Nanobody edits against a Vibrio antibiotic biosynthesis monooxygenase

Target, the Vibrio monooxygenase: MTTLYVTAGLVLSSERPRQEVLAAMRQLTQATLTEPGCVSFEFLAHHADPSRFTLWERWDSEAALDAHYHKAHTRAYLSQGWTRIESLHKHYSLTSPEA

Starting nanobody: QVQLVESGGGLVQAGGSLRLSCAASGYTDFILEMGWFRQAPGKEREGVAAMSASGSSTLYADSVKGRFTISRDKGKNTVYLQMDSLKPEDTATYYCAARVLSRRMRLEYQWGQGTQVTVSS

Co-folded model of the target and the binder:
Amino acid sequence: MTTLYVTAGLVLSSERPRQEVLAAMRQLTQATLTEPGCVSFEFLAHHADPSRFTLWERWDSEAALDAHYHKAHTRAYLSQGWTRIESLHKHYSLTSPEA
Amino acid sequence: QVQLVESGGGLVQAGGSLRLSCAASGYTDFILEMGWFRQAPGKEREGVAAMSASGSSTLYADSVKGRFTISRDKGKNTVYLQMDSLKPEDTATYYCAARVLSRRMRLEYQWGQGTQVTVSS
Repeated sequence: MTTLYVTAGLVLSSERPRQEVLAAMRQLTQATLTEPGCVSFEFLAHHADPSRFTLWERWDSEAALDAHYHKAHTRAYLSQGWTRIESLHKHYSLTSPEA
Repeated sequence: QVQLVESGGGLVQAGGSLRLSCAASGYTDFILEMGWFRQAPGKEREGVAAMSASGSSTLYADSVKGRFTISRDKGKNTVYLQMDSLKPEDTATYYCAARVLSRRMRLEYQWGQGTQVTVSS
């Protein structure tokens, strides 16, 4: 089992108030942290740009991440178009046998 | 954002084998699953085989079970369809497909151009 790290650079893409997008991000976070195999899942606001966020994720396996994209809370977030992706990468730790 | 290029199609006698390849490039970390569809002239496009991004699950159409095998390389950018015991009814254009998370954060299909497989009797 190799821990999978995910980073995403996100930009607001909704006409709705920023406050509503933040509430959606918090709801997704709370639900995602309950998923089997989710180690961490955190939206971070950029210090100098209120329209930009970084999402940091850790999963016990790639299969856990696959399952995450089938969860109702994930699909609900995606269906609203709150953010768009500037970058998205999967990583292994440098100490991983996969590295 | 994701580009898919198929190869490996051709003409083969019934009972023969072919191996299709699909190379993905671009934002491949966005791919949630990859698979193969096919379309014969005058018929609707149908799913043939699919594999999740992790490789942990596979799915086959009933008509190809036991004859076709989907696989991927360790690099996660290429999937293969091994087609054995081919029959004339397997004749079709075969399309690689990927289900991707788009930059607009939507789950969408991306399609290759297709490769022709013709099985003669």

The site spanned target helices carrying Asp66, Tyr69, Arg75 and Leu78, and a strand from Arg84 to Lys90. The binder's CDR2 met Asp66, while CDR1 and CDR3 reached both helix and strand. Numbering is sequential along each chain, and edited residues are always the binder's. All structures and outcomes here were computed, and none was measured in an assay.

Variant 1 was A53D/S102Q. Ala53 in CDR2 had grazed target Glu62, Asp66 and Lys90, and Ser102 in CDR3 had grazed target Ile85. The thing to know is that the pair weakened the predicted interaction, so it was dropped. No reliable pose emerged, but an aspartate beside acidic target residues may have been repelled.

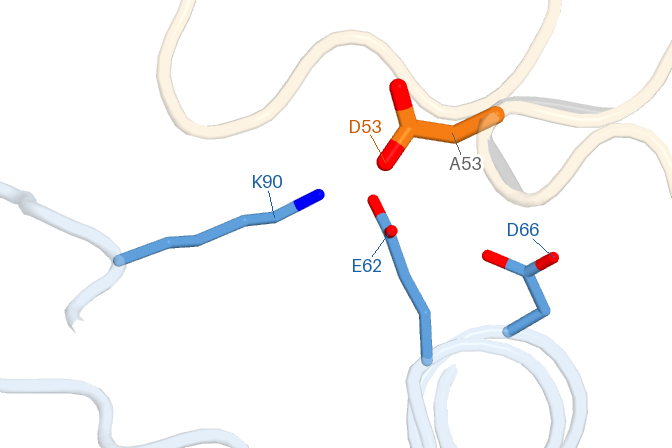
A53D laid onto the earlier pose, with the old side chain gray, the new one orange and target Glu62, Asp66 and Lys90 blue. In every panel, a dashed line is a polar contact in that particular model; only those that persist from model to model count as bonds in the text.

Variant 2 was F30L/L101F. Phe30 in CDR1 had rested against target Ile85 and Leu88, and Leu101 in CDR3 against target Tyr69, Leu78 and Ile85. This variant was predicted to bind far less tightly than the start. Its placement was uncertain; perhaps phenylalanine crowded the hydrophobic patch, though either edit could have been responsible.

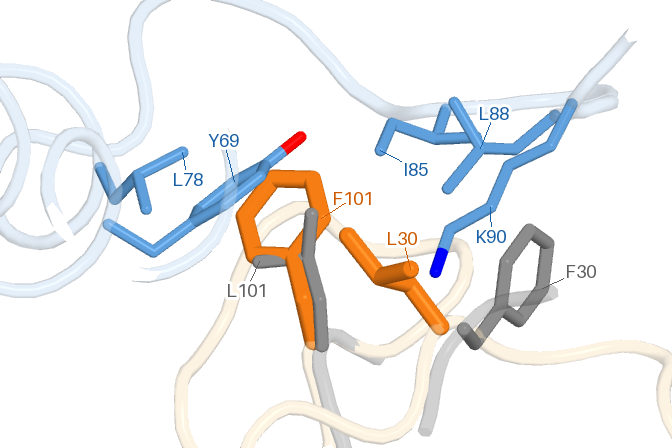
F30L/L101F with target Tyr69, Leu78, Ile85 and Leu88.

Variant 3, L101I/M105A, changed that same leucine along with Met105, which had lain across target Tyr77, Leu78, Thr83, Arg84 and Ile85. With these edits, the complex was expected to form less readily, and the start was retained. There was no dependable pose to explain the loss.

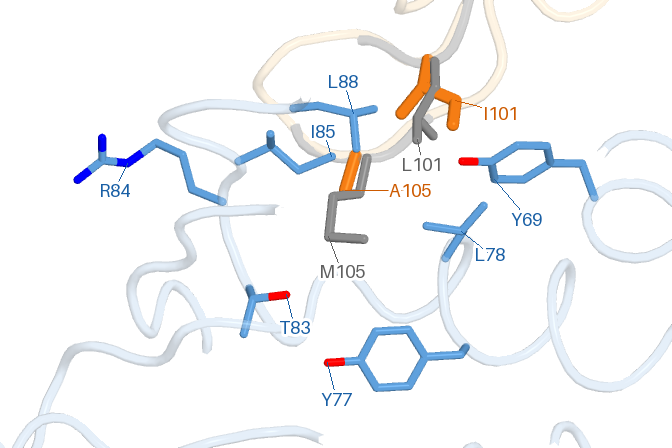
L101I/M105A with target Tyr69, Tyr77, Leu78 and Ile85.

Variant 4, S52T/M105G, removed that methionine side chain and changed Ser52 in CDR2, a hydrogen-bond partner of target Asp66. The mutant was predicted to bind more avidly and became the working design. Thr52 kept the bond and added packing against Asp66, while Gly105 only skimmed the surface. Binder Ser56 gained contact with target Ala63 and a bond to Asp66, and binder Glu33 met target His70. Threonine's methyl or glycine's flexibility may have improved the seating.

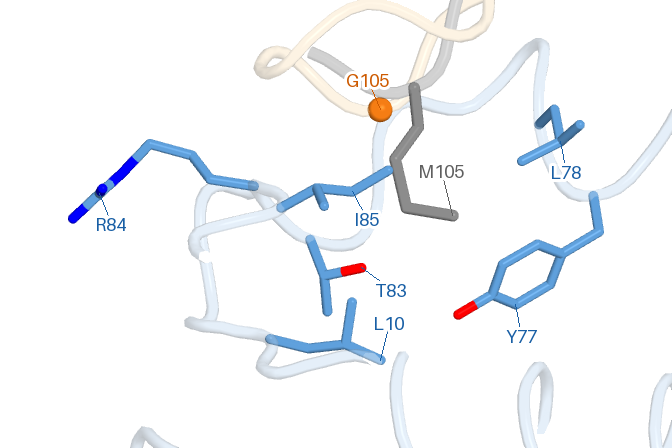
M105G with target Tyr77, Leu78, Thr83, Arg84 and Ile85.

Variant 5 was L101F/G105Q. Leu101 had occupied the hydrophobic patch, and Gly105 had brushed target Leu78, Gly81, Thr83 and Ile85. Its computed binding was far less favorable than that of the working design. No trustworthy pose resulted, but a second large loss involving Phe101 suggested that the ring fitted poorly.

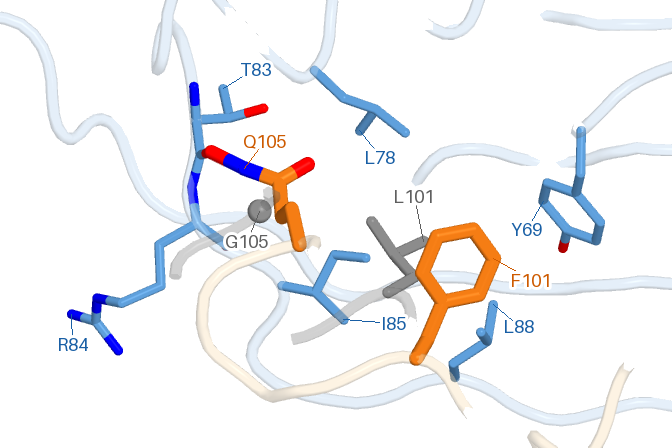
L101F/G105Q with target Tyr69, Leu78, Thr83 and Ile85.

Variant 6, L101I/R104N, changed the patch leucine and Arg104, which had lightly touched target Gly81, Thr83 and Arg84. Owing to these edits, the modelled complex strengthened, and both were carried forward. Ile101 sat against target Tyr69 and Leu78, and Asn104 stayed peripheral. Binder Asp29 settled against target His89 and Lys90, bonding to the latter's backbone. That distant gain suggested a small shift of the whole binder.

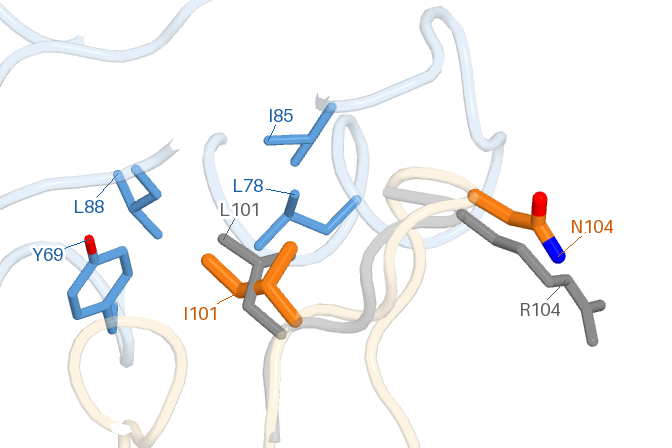
L101I/R104N with target Tyr69, Leu78, Ile85 and Leu88.

Variant 7 was F30V/R106K. Phe30 had covered target Ile85, Ser87 and Leu88. Arg106 in CDR3 had bonded to the backbone of target Ser79 and Gln80, near the like-charged target Arg16. The pair greatly weakened the predicted interaction and was discarded. The pose was unresolved, though valine covers less surface than phenylalanine and lysine cannot copy arginine's bonding geometry.

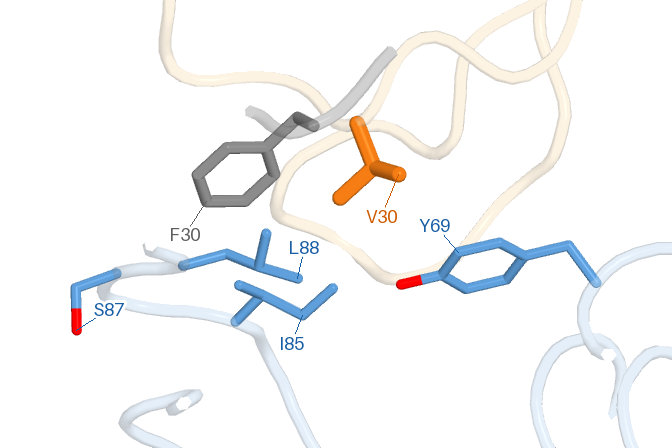
F30V with target Tyr69, Ile85, Ser87 and Leu88.

Variant 8, T52S/G105M, restored the starting residues where threonine had gripped target Asp66 and glycine had skimmed the surface. It was predicted to bind far less tightly than the working design. It could not be placed reliably, and the result supported the Thr52 and Gly105 pair without separating their contributions.

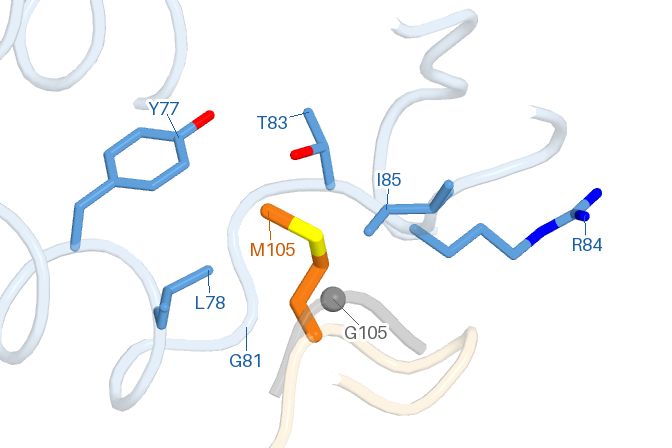
G105M with target Tyr77, Leu78, Thr83 and Ile85.

Variant 9 was R99E/I101L. Arg99 in CDR3 had faced the like charge of target Arg75, and Ile101 had contacted target Tyr69 and Leu78. The complex was expected to form about as readily, so the working design stayed. Glu99 made a salt bridge with Arg75 and Leu101 traded Tyr69 for target Ile85, but binder Asp29 lost its hold on target His89 and Lys90. Gain and loss may have cancelled.

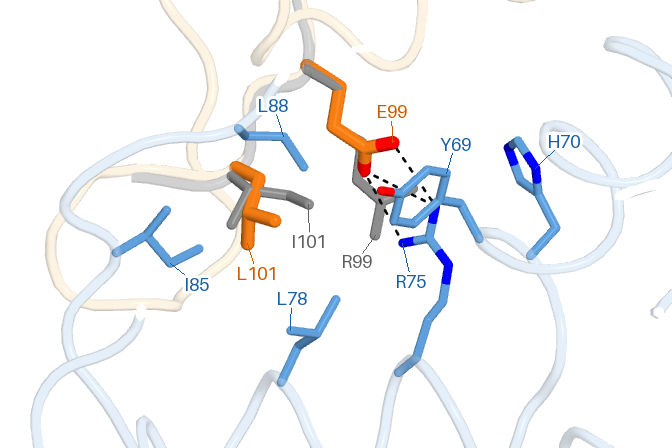
R99E/I101L with target Tyr69, Arg75, Leu78 and Ile85.

Variant 10 was D29E/A53P. Asp29 in CDR1 had held target His89 and Lys90, and Ala53 had grazed target Asp66 and Lys90. The mutant was predicted to bind much as the working design did and was not adopted. Glu29 kept the bond to the Lys90 backbone and added one to His89, while Pro53 remained marginal. Both seemed tolerated because the contacts changed little.

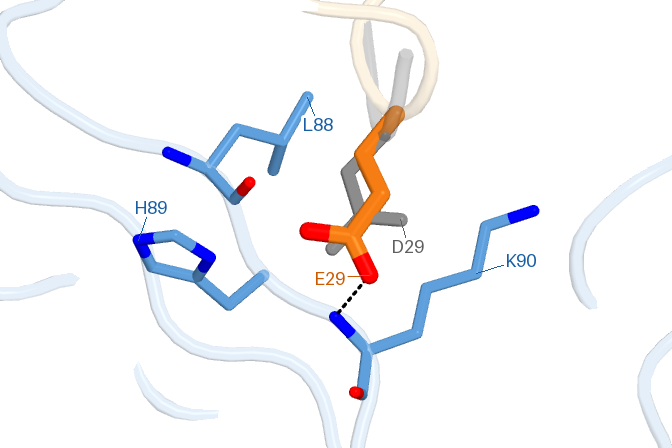
D29E with target Leu88, His89 and Lys90.

Variant 11 was R99E/R103M. Arg99 had faced target Arg75, while Arg103 in CDR3 had paired its backbone with target Ile85 and bonded to the Glu86 backbone. This variant was predicted to bind more favorably, and it became the working design. Glu99 formed the salt bridge, and Met103 kept the backbone pairing, which needs no particular side chain. Turning repulsion into attraction probably helped, this time with binder Asp29 undisturbed, although methionine may have contributed.

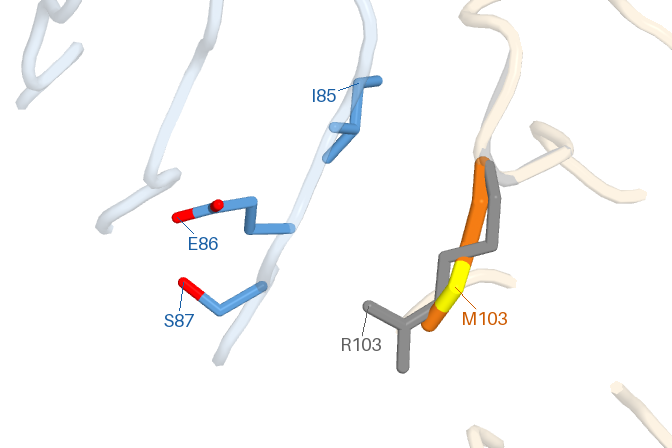
R103M with target Ile85, Glu86 and Ser87.

Variant 12 was R106G/L107P. Arg106 had engaged target Ser79 through Gly81, and Leu107 had leaned on target Arg75 and Leu78. With these edits, the modelled complex weakened sharply. Gly106 made a backbone bond to Leu78, but the arginine's contacts vanished and Pro107 reached only Leu78. The new bond apparently could not repay the lost side-chain contact.

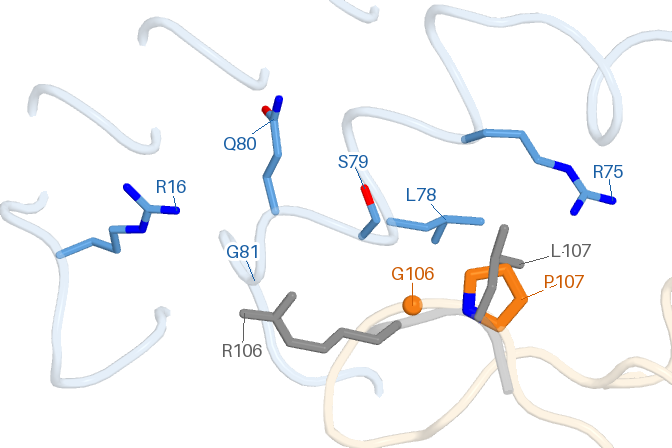
R106G/L107P with target Arg75, Leu78, Ser79, Gln80 and Gly81.

Variant 13 was T52L/G55Y in CDR2, where Thr52 had bonded to target Asp66 and Gly55 had just reached it. The upshot was a weaker predicted interaction. Leu52 only brushed target His70, Tyr55 found no steady partner, and binder Phe30 moved from target Ile85 and Ser87 to Val6 and Tyr69. Leucine has no hydroxyl to offer Asp66, a likely part of the cost.

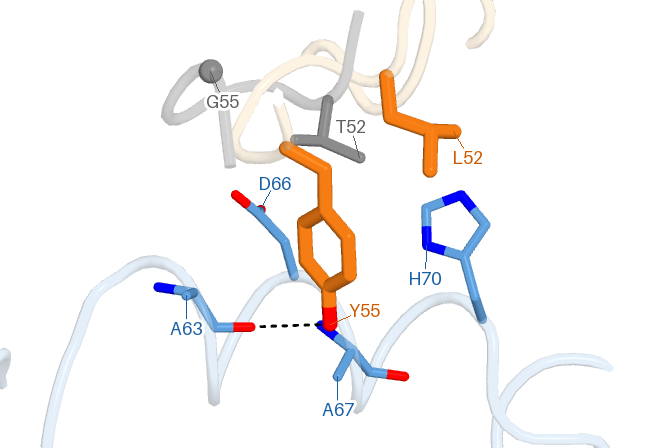
T52L/G55Y with target Ala63, Asp66, Ala67 and His70.

Variant 14 was F30R/R106L. Phe30 had covered the target strand, and Arg106 had bonded to the helix end near target Arg16. This variant was predicted to bind more tightly and became the working design. Arg30 bonded to the backbone of target Ile85, Leu106 lay against target Ser79, Gln80 and Gly81, and binder Leu107 gained a backbone bond with target Leu78. Relief of repulsion near Arg16 and the new bonds may both have helped.

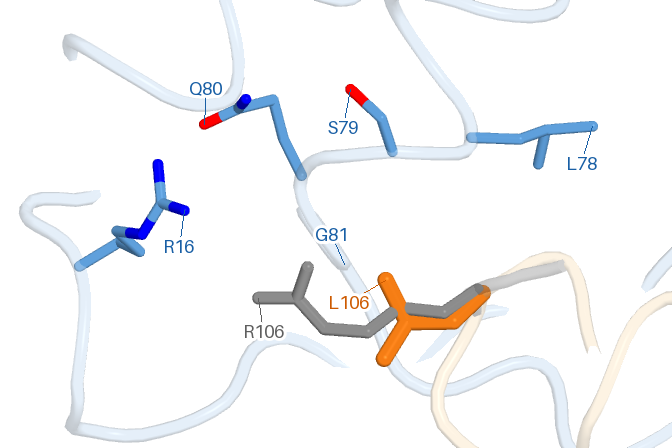
R106L with target Arg16, Leu78, Ser79, Gln80 and Gly81.

Variant 15, R30F/E99R, reverted the residues that had bonded to the target's Ile85 backbone and Arg75. The complex was expected to form far less readily. Phe30 recovered its strand packing, but Arg99 had no lasting contact. Packing seemingly could not replace the hydrogen bond and salt bridge together.

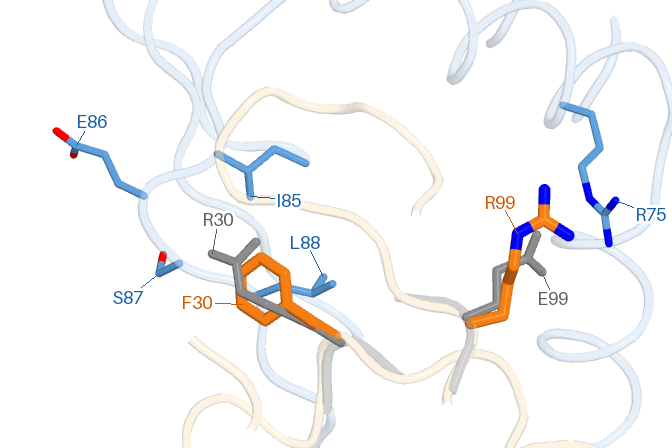
R30F/E99R with target Arg75, Ile85, Ser87 and Leu88.

Variant 16 was G105K/L106K. Gly105 had skimmed the target loop, and Leu106 had covered target Ser79 through Gly81. The mutant was predicted to bind far less avidly. Lys105 gained loop packing, a bond to target Ser13 and a salt bridge with target Glu15. However, Lys106 nearly lost contact, binder Met103 left target Glu86, and binder Leu107 lost its backbone bond. The new contacts probably came at the expense of CDR3's fit.

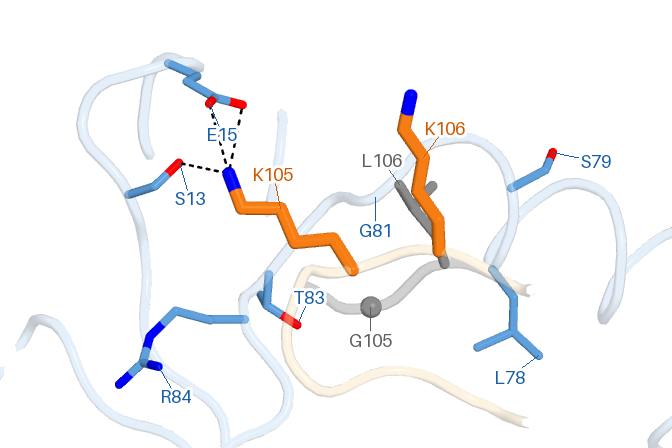
G105K/L106K with target Ser13, Glu15, Leu78 and Gly81.

Variant 17 was I101P/G105D. Ile101 had nestled among target Tyr69, Leu78 and Leu88, and Gly105 had passed close to target Gly81 and Thr83. The modelled binding was far less favorable. No convincing pose emerged; proline may have distorted CDR3, or aspartate may have been costly to bury.

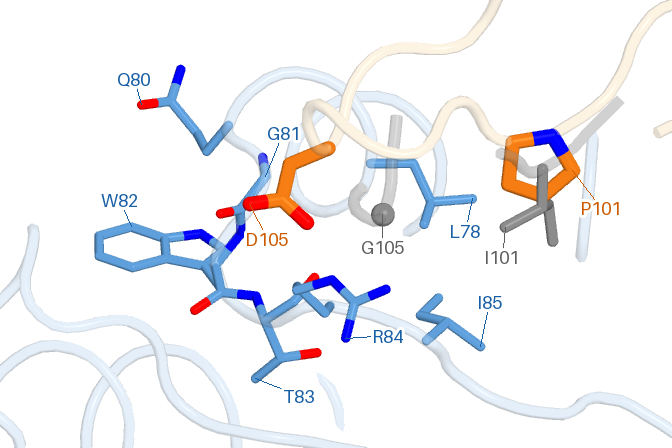
I101P/G105D laid onto the earlier pose, with target Leu78 and Gln80 through Ile85.

Variant 18 was D29S/G55P. Asp29 had contacted target Leu88 through Lys90, and Gly55 had grazed target Asp66. Owing to these edits, the modelled complex weakened greatly. Ser29 scarcely reached Leu88, Pro55 had no stable contact, and binder Thr52 and Ser54 lost side-chain bonds to Asp66. Proline may have bent CDR2 while serine loosened CDR1.

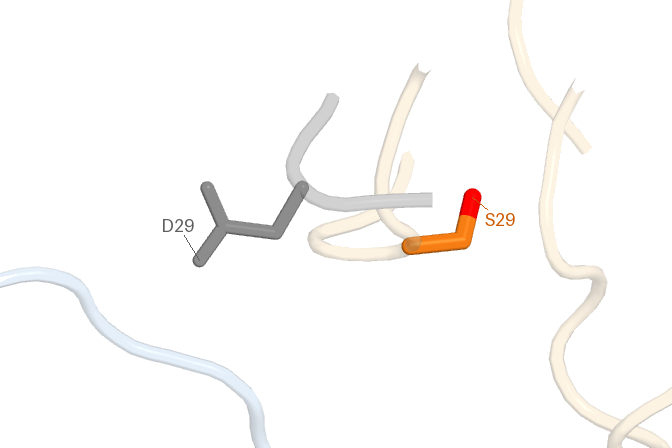
D29S, with the old binder laid onto the new pose and no target residue close enough to draw.

Variant 19 was I101W/S102V. Ile101 had filled the hydrophobic patch, and Ser102 had brushed target Ile85. The pair left the predicted interaction much weaker. The pose was uncertain, but crowding by tryptophan would fit the earlier results with phenylalanine.

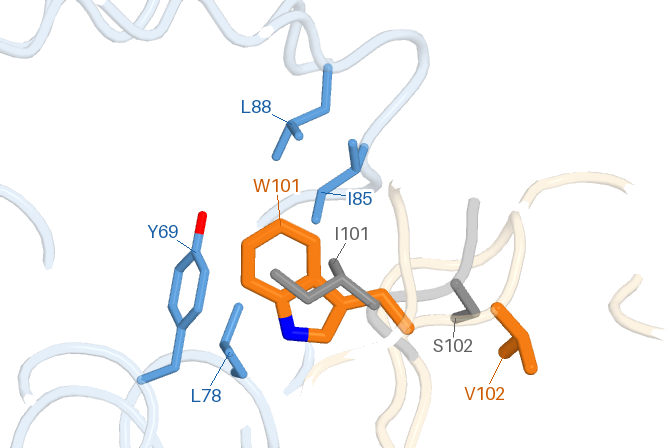
I101W/S102V with target Tyr69, Leu78, Ile85 and Leu88.

The best design was variant 14, predicted to bind far better than the start, with a confidently modelled interface. It carried F30R/S52T/R99E/L101I/R103M/R104N/M105G/R106L.

Final sequence: QVQLVESGGGLVQAGGSLRLSCAASGYTDRILEMGWFRQAPGKEREGVAAMTASGSSTLYADSVKGRFTISRDKGKNTVYLQMDSLKPEDTATYYCAAEVISMNGLLEYQWGQGTQVTVSS

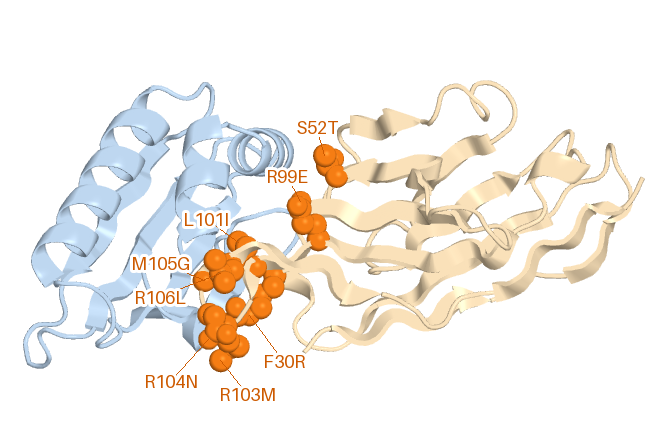
The whole final complex, with the target pale blue, the binder pale orange and side chains that differ from the start as orange spheres.

Because edits came in pairs, preferences at single positions remained inferences. In CDR2, the predictions favored small hydroxyl side chains (Thr52, Ser54 and Ser56) around target Asp66. In CDR1, they favored an acidic residue at 29 beside target His89 and Lys90, with Arg30 reaching the Ile85 backbone and the unedited Leu32 against target Tyr69. In CDR3, they favored glutamate at 99 opposite target Arg75, a medium aliphatic side chain at 101, glycine at 105 and leucines at 106 and 107, with backbone bonds from binder positions 103 and 107 to target Ile85 and Leu78.

The predictions went against variants with aromatics at 101, proline at 55, 101 or 107, leucine at 52, aspartate at 53 or lysine at 106. They also went against every variant that replaced Gly105, even one whose new side chain formed a salt bridge.